# Nanobody recognition of an acylphosphatase-like domain

The target is a bacterial acylphosphatase-like domain-containing protein.

Target sequence: MHKCLIITFSVLSQDDFLRGFIQKNAAKFGLEGTAQFIEDGLVKIHACGAKDEVDNFLDLLHKSAAEKGLEDIEIEPFMKDRDFRGIFRVIGEE

Starting nanobody, numbered sequentially along the chain: QVQLVESGGGLVQAGGSLRLSCAASGSTSRIEIMGWYRQAPGKQRELVAAIILGRRLKYADSVKGRFTLSRDNAKNTVYLQMNSLKPEDTAVYYCNVYKDRRYWGQGTQVTVSS

Predicted starting complex, target first:
């Protein structure tokens, strides 16, 4: 079963370690999409993949929240309306 | 679309206080960030304070302990209380909203004299 989620949360620090953590784990779970880092400390992730792998990625974010300083994790399903080409990318605000 | 109306800037002596206001109107549901940036002559625009996802407050290190960002949800308005003002706080202060993109106010001048 295939699933697409928008995952949104806030952070106080947007260092390369957090970006790498998200990139590595989304790729490990076979997800495609983007993680967009907004300057003030908002992160918006569009993630598509197998239902269980998307759920595993979300569960990892919740389990890592205290250590990584993630707060206010929210999810929203979305209809895939663009081609992510089977890859997951970390991108900036623009 | 989001429209922003700023007020409260002016001239104040060092050590003084000002309170800035920014009212958001238009399509204001699901605003993700509200806050303030500032730009001094010859410098890049910088974050001063923001409320992220309606809950997390972020302040620039240079203003922590002196500036307080707060909001009035009923009015879709944020306030920046600026205390213990220093000449280096002199800048144009811009209200900012993020909802899928950035929206900016016209800016309000704050001048802190020695």
């Amino acid at each position: 079963m295939h699933k697409c989620l928008i995952i949104t949360f806030s952070v106080l620090s947007q260092d390369d370690f957090l970006r790498g953590f998200i990139q590595k784990n989304a790729a490990k779970f076979g997800l495609e999409g983007t993680a967009q880092f907004i300057e003030d400390g908002l992160v918006k992730i569009h993630a598509c993949g197998a239902k269980d792998e998307v759920d595993n990625f979300l569960d990892l974010l919740h389990k890592s929240a205290a250590e990584k300083g993630l707060e206010d994790i929210e999810i929203e399903p979305f209809m895939k309306d663009r081609d992510f080409r089977g890859i997951f990318r970390v991108i900036g605000e623009e | 679309q989001v429209q922003l109306v700023e007020s409260g800037g002016g001239l104040v002596q060092a050590g003084g206080s000002l309170r800035l206001s920014c009212a958001a109107s238009g399509s204001t549901s699901r605003i993700e960030i509200m806050g303030w940036y500032r730009q001094a002559p010859g410098k890049q625009r910088e974050l001063v304070a923001a409320i992220i996802l309606g809950r997390r407050l972020k302040y620039a290190d240079s203003v922590k302990g002196r500036f307080t960002l707060s909001r009035d949800n009923a009015k879709n308005t944020v306030y920046l209380q600026m205390n213990s003002l220093k000449p280096e706080d002199t800048a144009v202060y811009y209200c900012n909203v993020y909802k899928d993109r950035r929206y900016w106010g016209q800016g309000t001048q704050v001048t802190v004299s020695s």

All structures and effects described here are computational predictions of the binding interface, not measurements.

## 1. R56K/K58W

Both mutations lie in the binder's CDR2. R56 lies along target S10, V11 and L12, hydrogen-bonds to the backbone of S10 and G69, and forms a salt bridge with E71. K58 only grazes target L12 and E39 to G41.

The pair is expected to reduce affinity. K56 keeps only the salt bridge, and W58 merely brushes target D40. Lysine preserves the charge, but probably cannot replace arginine's broad, hydrogen-bonding guanidinium group. The starting design remains the incumbent.

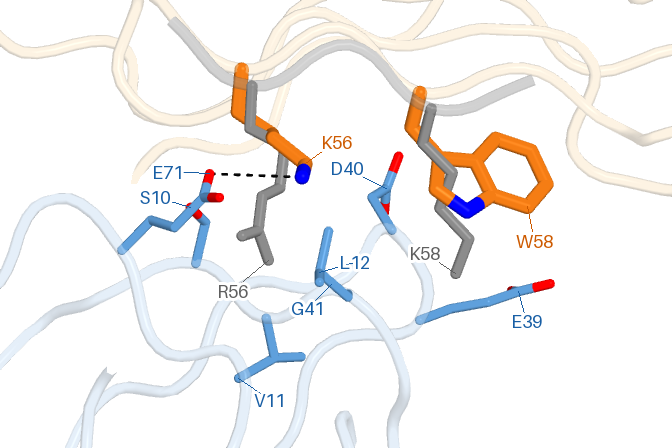
R56K/K58W near target S10, L12, D40 and E71, with old side chains gray, new ones orange and target residues blue. Each close-up shows one of several predicted models, with close polar atoms joined by dashes; only those that persist from model to model count as bonds in the text.

## 2. L53F/K58D

In CDR2, L53 rests against target T8, F9 and L42, while K58 is only loosely engaged.

A large reduction in affinity is expected, and the mutant cannot be placed reliably on the target. The rigid ring may fit poorly, or the aspartate may be repelled by nearby target carboxylates.

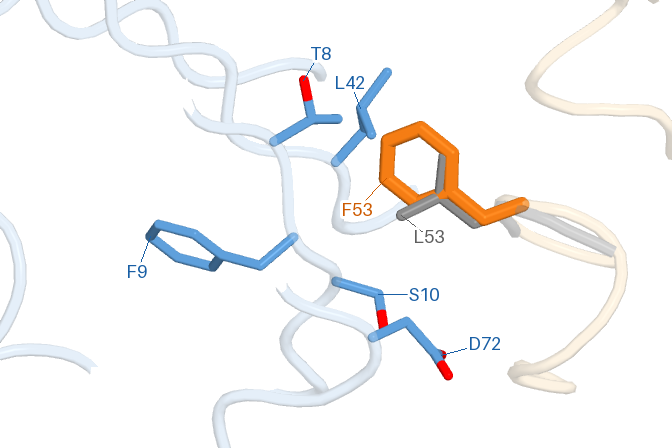
L53F beside target T8, F9 and L42, overlaid on the incumbent's pose.

## 3. K58R/Y98W

The lightly engaged K58 becomes arginine. Y98, in CDR3, covers the target's hydrophobic I38 and L42.

This mutant is expected to enhance affinity and becomes the incumbent. R58 hydrogen-bonds to the backbone of target V11, touches L12 and pairs with E71, while binder R56 leaves L12 and adds a salt bridge to D72. W98 spans target Q36, I38 and E93. Both arginine's reach and the larger ring plausibly contribute.

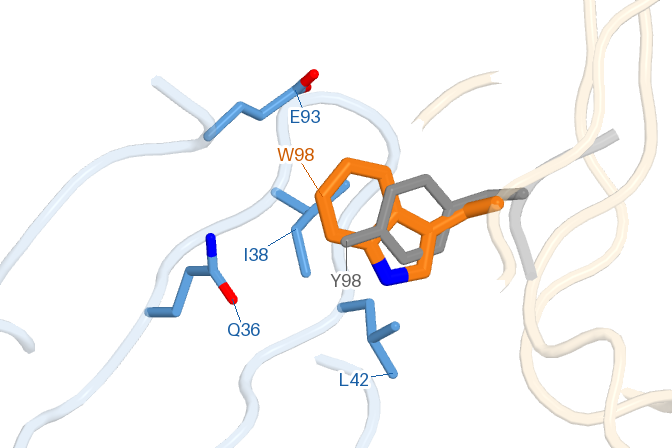
Y98W among target Q36, I38, L42 and E93.

## 4. I33L/R58K

I33, in CDR1, sits against target I38, D40 and L42. R58 engages target V11, L12 and E71.

Affinity is expected to fall, so neither mutation is kept. L33 and K58 each contact only target D40, and binder R56 loses D72. Even these conservative exchanges appear to matter, leucine through its different branching and lysine through its shorter reach.

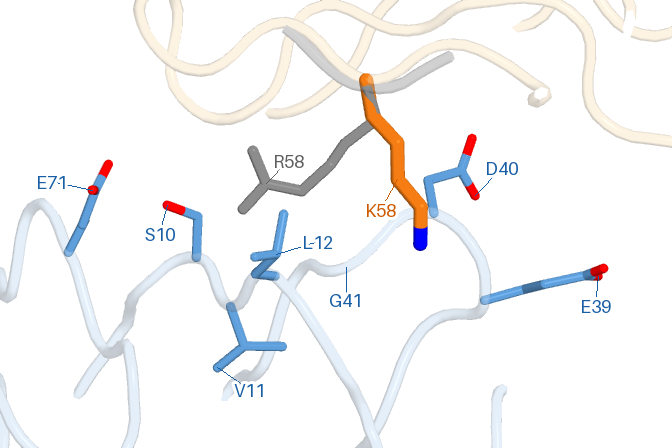
R58K near target V11, L12, D40 and E71.

## 5. E32W

E32, in CDR1, touches target L42 and forms a salt bridge with K44.

The mutation is expected to reduce affinity, and the incumbent stands. W32 lies against target T8, L42 and K44, but the salt bridge is gone. Elsewhere, binder L53 loses target T8 and R58 loses its pairing with E71. In this setting, the added packing apparently fails to repay those losses.

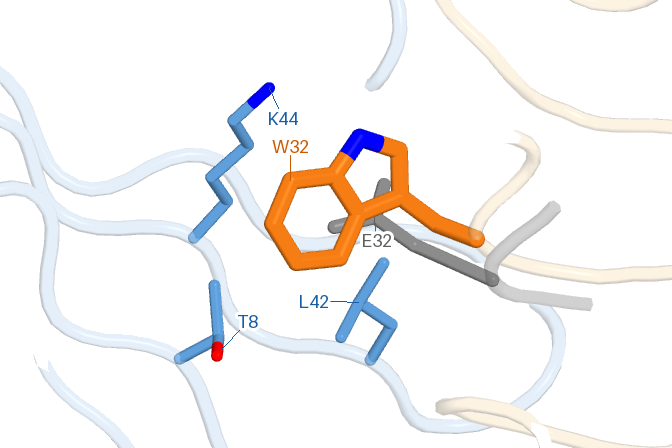
E32W beside target T8, L42 and K44.

## 6. E32W/L53M

E32, the partner of target K44, again becomes tryptophan. L53, which contacts target T8, F9 and L42, becomes methionine.

Together they are expected to enhance affinity, and both enter the incumbent. W32 covers target T8 and L42. M53 keeps leucine's contacts and extends to target S10, D72 and E74, while binder W98 exchanges Q36 for L42 and K44. The comparison with mutant 5 credits methionine in this background, probably because its flexible chain follows the strand surface. Whether W32 itself helps is unresolved.

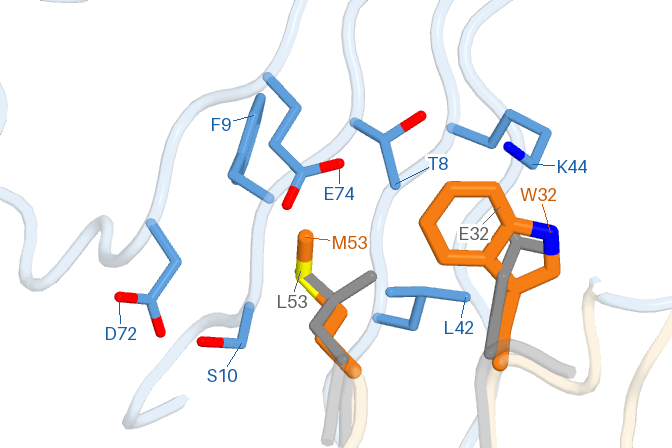
E32W/L53M with target T8, F9, S10, L42, K44, D72 and E74.

## 7. I33L/R102T

Binder I33 contacts target I38, D40 and L42. R102, in CDR3, forms salt bridges with target D40 and E93.

The pair is expected to reduce affinity sharply, and no dependable complex emerges. Threonine is too short and lacks the charge to link those acids, which may compound any misfit of leucine.

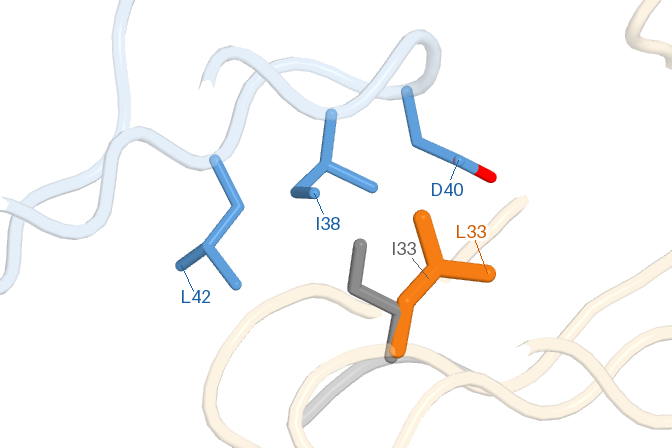
I33L near target I38, D40 and L42, overlaid on the incumbent's pose.

## 8. M53L/W98Y

Two binder positions return to their starting residues. M53 stretches from target T8 and L42 to D72 and E74, and W98 covers target I38, L42, K44 and E93.

The expected result is a large reduction in affinity. L53 retains only target F9 and L42, and Y98 only I38 and L42. Their smaller footprints offer a likely explanation, though the share of each is unknown.

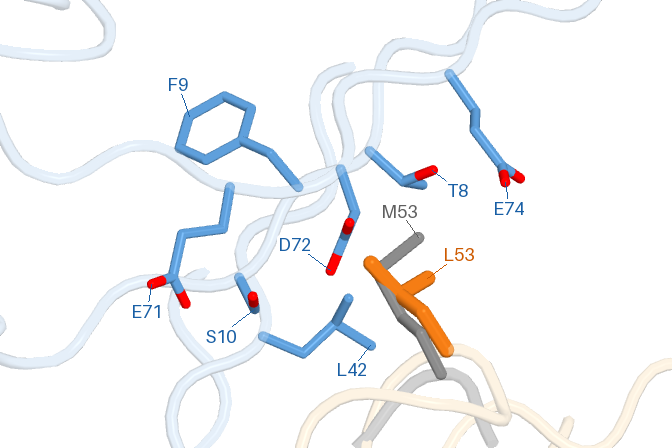
M53L near target T8, F9, L42, D72 and E74.

## 9. R56K/R102K

Binder R56 pairs with target E71 and D72, and R102 with target D40 and E93.

Although charge is conserved, affinity is expected to drop steeply, and the binding mode becomes uncertain. Lysine's compact ammonium group may be less able than guanidinium to span neighboring carboxylates.

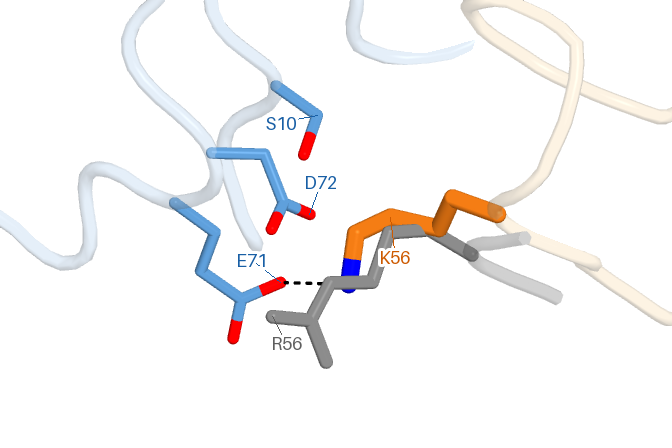
R56K beside target S10, E71 and D72.

## 10. I52V/R102K

I52, in CDR2, lies over the target's D40, G41 and L42. R102 links target D40 and E93.

This mutant is expected to reduce affinity greatly and has no reliable docked arrangement. Valine may leave a gap over the glycine, but R102K, shared with mutant 9, could account for the result by itself.

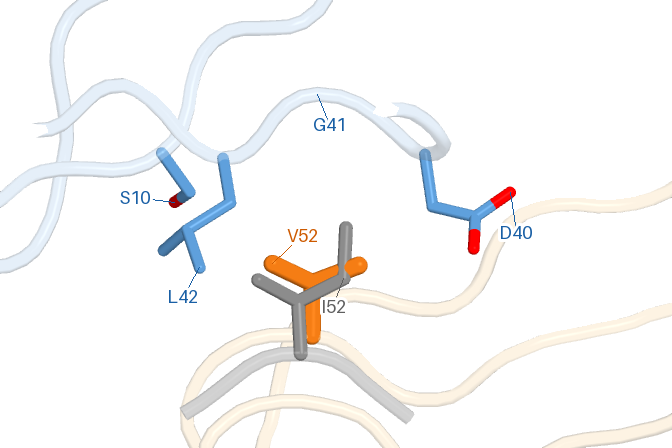
I52V near target S10, D40, G41 and L42.

## 11. R58V/W98R

R58 binds the backbone of target V11 and the carboxylate of E71. W98 shields target I38 and L42.

A much reduced affinity is expected, with no credible placement of the nanobody. Valine offers neither a side-chain hydrogen bond nor a charge, and arginine may be a poor cover for the hydrophobic patch.

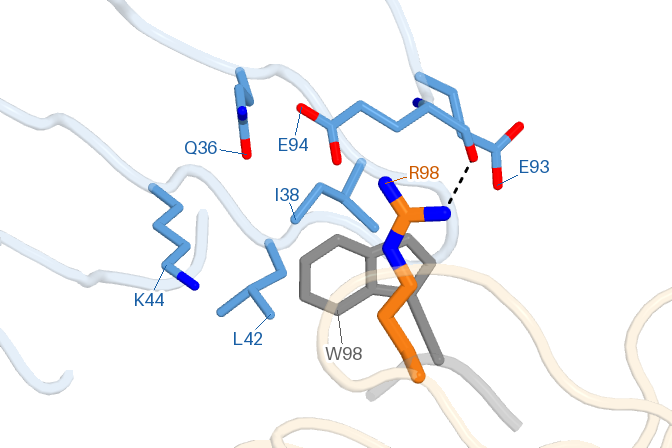
W98R among target I38, L42, K44 and E93.

## 12. R56H/R58Y

These CDR2 arginines share target E71, with R56 also reaching D72 and R58 reaching V11 and L12.

Replacing both is expected to reduce affinity substantially, and the complex is left poorly defined. Histidine is mostly neutral at physiological pH and tyrosine is uncharged, so the target's acidic loop probably goes without enough compensating charge.

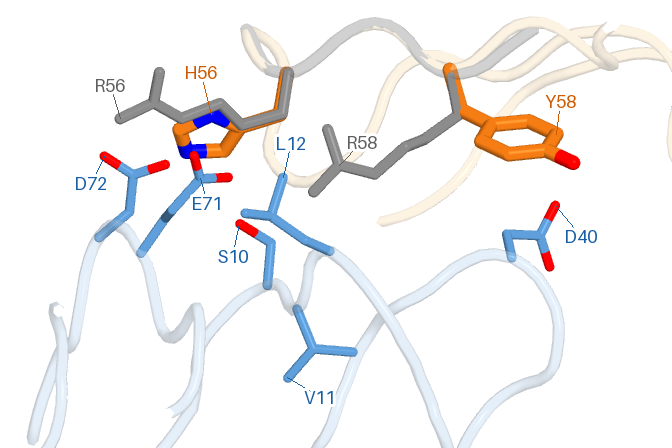
R56H/R58Y near target V11, L12, E71 and D72, overlaid on the incumbent's pose.

## 13. I33V/R56G

Binder I33 fits against target I38, D40 and L42, while R56 pairs with target E71 and D72.

Here affinity is expected to fall a long way, and no trustworthy structure results. Glycine removes the charged side chain and may loosen CDR2, while valine could thin the hydrophobic contact.

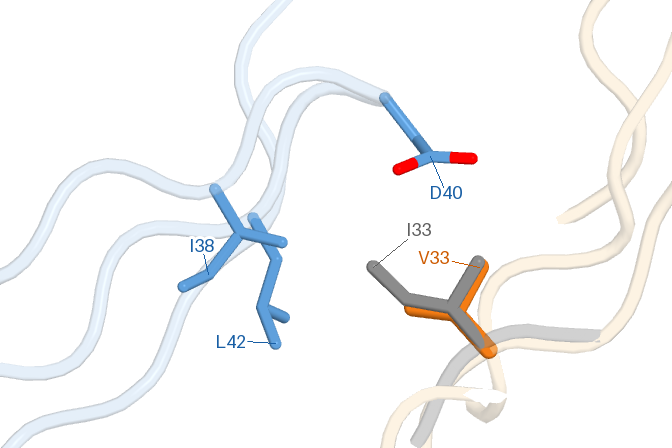
I33V near target I38, D40 and L42, overlaid on the incumbent's pose.

## 14. I52L/R58Q

I52 covers target D40 to L42, and R58 engages target V11, L12 and E71.

The mutant is expected to reduce affinity markedly. L52 touches the same target residues as isoleucine, but Q58 only skims D40, and binder R56 loses its salt bridge to D72. This pattern points to the neutral, shorter glutamine, although leucine is not tested alone.

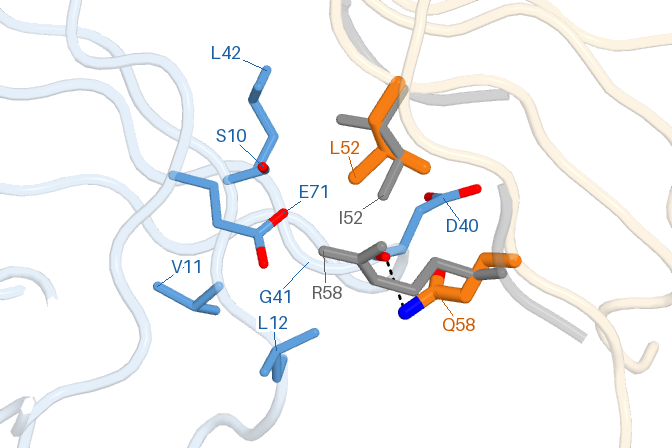
I52L/R58Q with target V11, L12, D40, G41, L42 and E71.

## 15. R55P/R102M

R55, in CDR2, forms a salt bridge with target D72. R102 does the same with target D40 and E93.

A severe reduction in affinity is expected, and the nanobody's position cannot be assigned with confidence. Both mutations remove a positive charge facing acidic residues, and proline may also distort the loop.

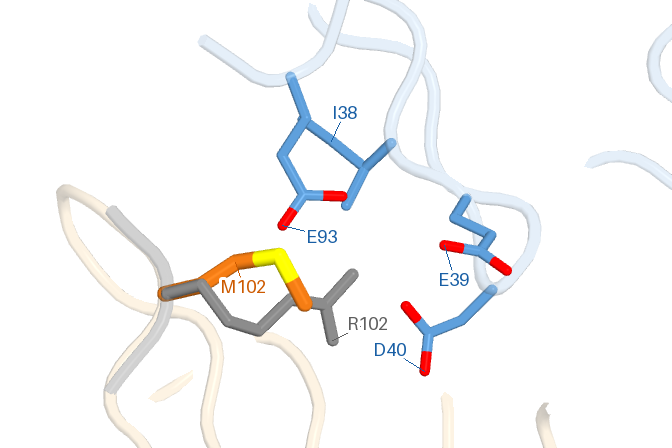
R102M near target D40 and E93, overlaid on the incumbent's pose.

## 16. K99T

K99 lies in CDR3 and makes no persistent contact with the target.

The mutation is expected to enhance affinity and joins the incumbent. T99 also stays clear of the target, but binder R30, in CDR1, gains a salt bridge with target E74. An indirect effect on loop conformation is possible, though the contacts do not show how it arises.

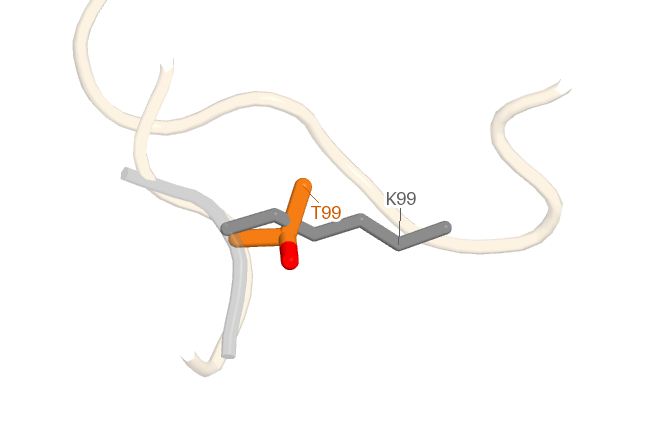
K99T, with no target residue close enough to be drawn.

## 17. R56L/R58K

R56 pairs with target E71 and D72, while R58 contacts target V11, L12 and E71.

The pair is expected to reduce affinity. L56 settles against target S10, V11 and L12, and K58 hydrogen-bonds to the backbone of L12 and D40. These contacts may soften the loss, but apparently do not replace the salt bridges to the acidic loop.

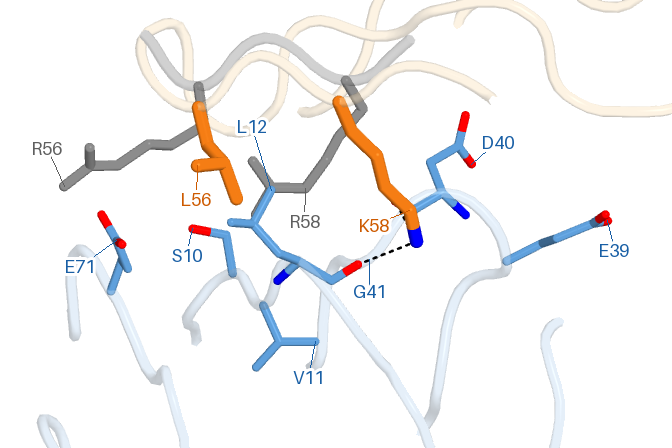
R56L/R58K near target S10, V11, L12, D40 and E71.

## 18. I52A/M53S

These CDR2 neighbors both touch target L42. I52 also covers target D40 and G41, and M53 reaches T8, F9, D72 and E74.

Shortening both is expected to reduce affinity heavily, and no convincing binding mode is found. The small side chains probably leave too little nonpolar surface against the target's strands.

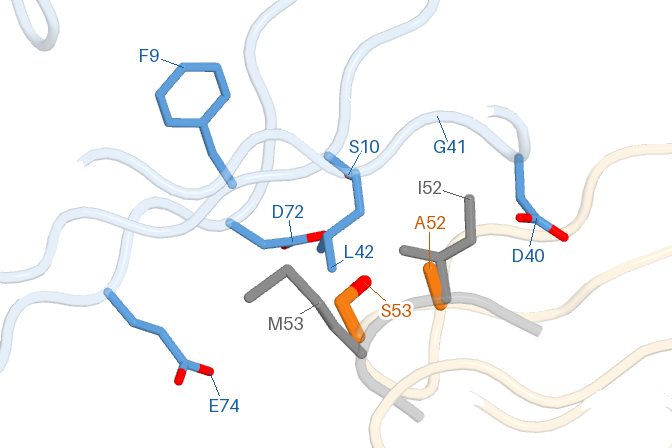
I52A/M53S near target F9, G41, L42 and E74, overlaid on the incumbent's pose.

## 19. R58Y

Binder R58 hydrogen-bonds to the backbone of target V11, touches L12 and pairs with E71.

This single mutation is expected to cause a large reduction in affinity. The nanobody shifts, Y58 finds no lasting partner, and binder Y37, I52 and R56 lose contact with target D40, G41 and D72, respectively. Arginine here seems to help position the wider interface.

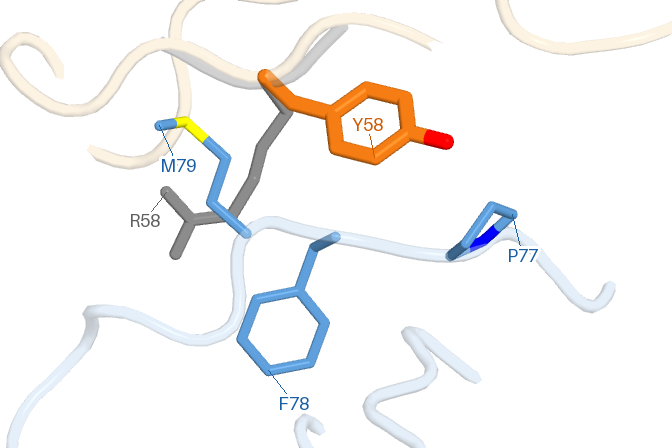
R58Y with target P77, F78 and M79, the incumbent overlaid on the mutant's pose.

## What the target asks of a binder

The best design is mutant 16, which carries E32W/L53M/K58R/Y98W/K99T. Its interface is confidently modelled, and it is expected to have much greater affinity than the starting nanobody.

Final sequence: QVQLVESGGGLVQAGGSLRLSCAASGSTSRIWIMGWYRQAPGKQRELVAAIIMGRRLRYADSVKGRFTLSRDNAKNTVYLQMNSLKPEDTAVYYCNVWTDRRYWGQGTQVTVSS

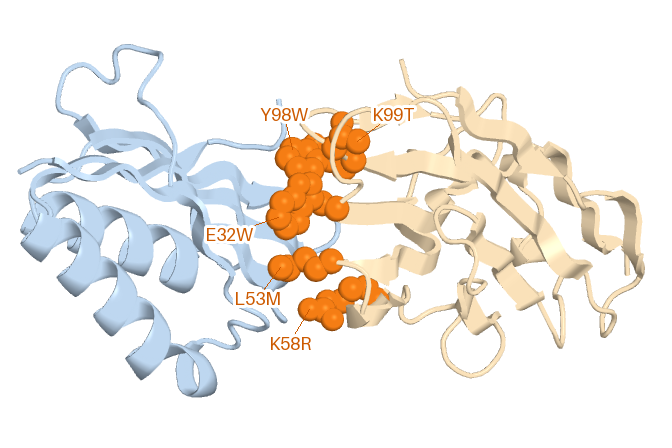
The final complex, with the target pale blue, the binder pale orange and side chains that differ from the start as orange spheres.

The predictions favor a nonpolar center surrounded by arginines. Binder W32, I33, I52, M53 and W98 converge on target L42 and its neighbors. The preferred combination has isoleucine at 33 and 52, a long, flexible methionine at 53 and a broad aromatic ring at 98. W32 is favored only alongside M53. Framework residues Y37 and L47 meet target D40, with Y37 supplying a hydrogen bond.

Around this center, binder R55, R56 and R58 engage the target's E71 and D72, R102 links D40 and E93, and R30 pairs with E74 when threonine occupies position 99. The evidence is most direct for R58, which also binds the target backbone, since the other arginines are either untested or changed only in double mutants.

The predictions argue against neutral or acidic residues at 58, against treating lysine as equivalent to arginine at 56, 58 or 102, and against shrinking the hydrophobic side chains over the target's strands.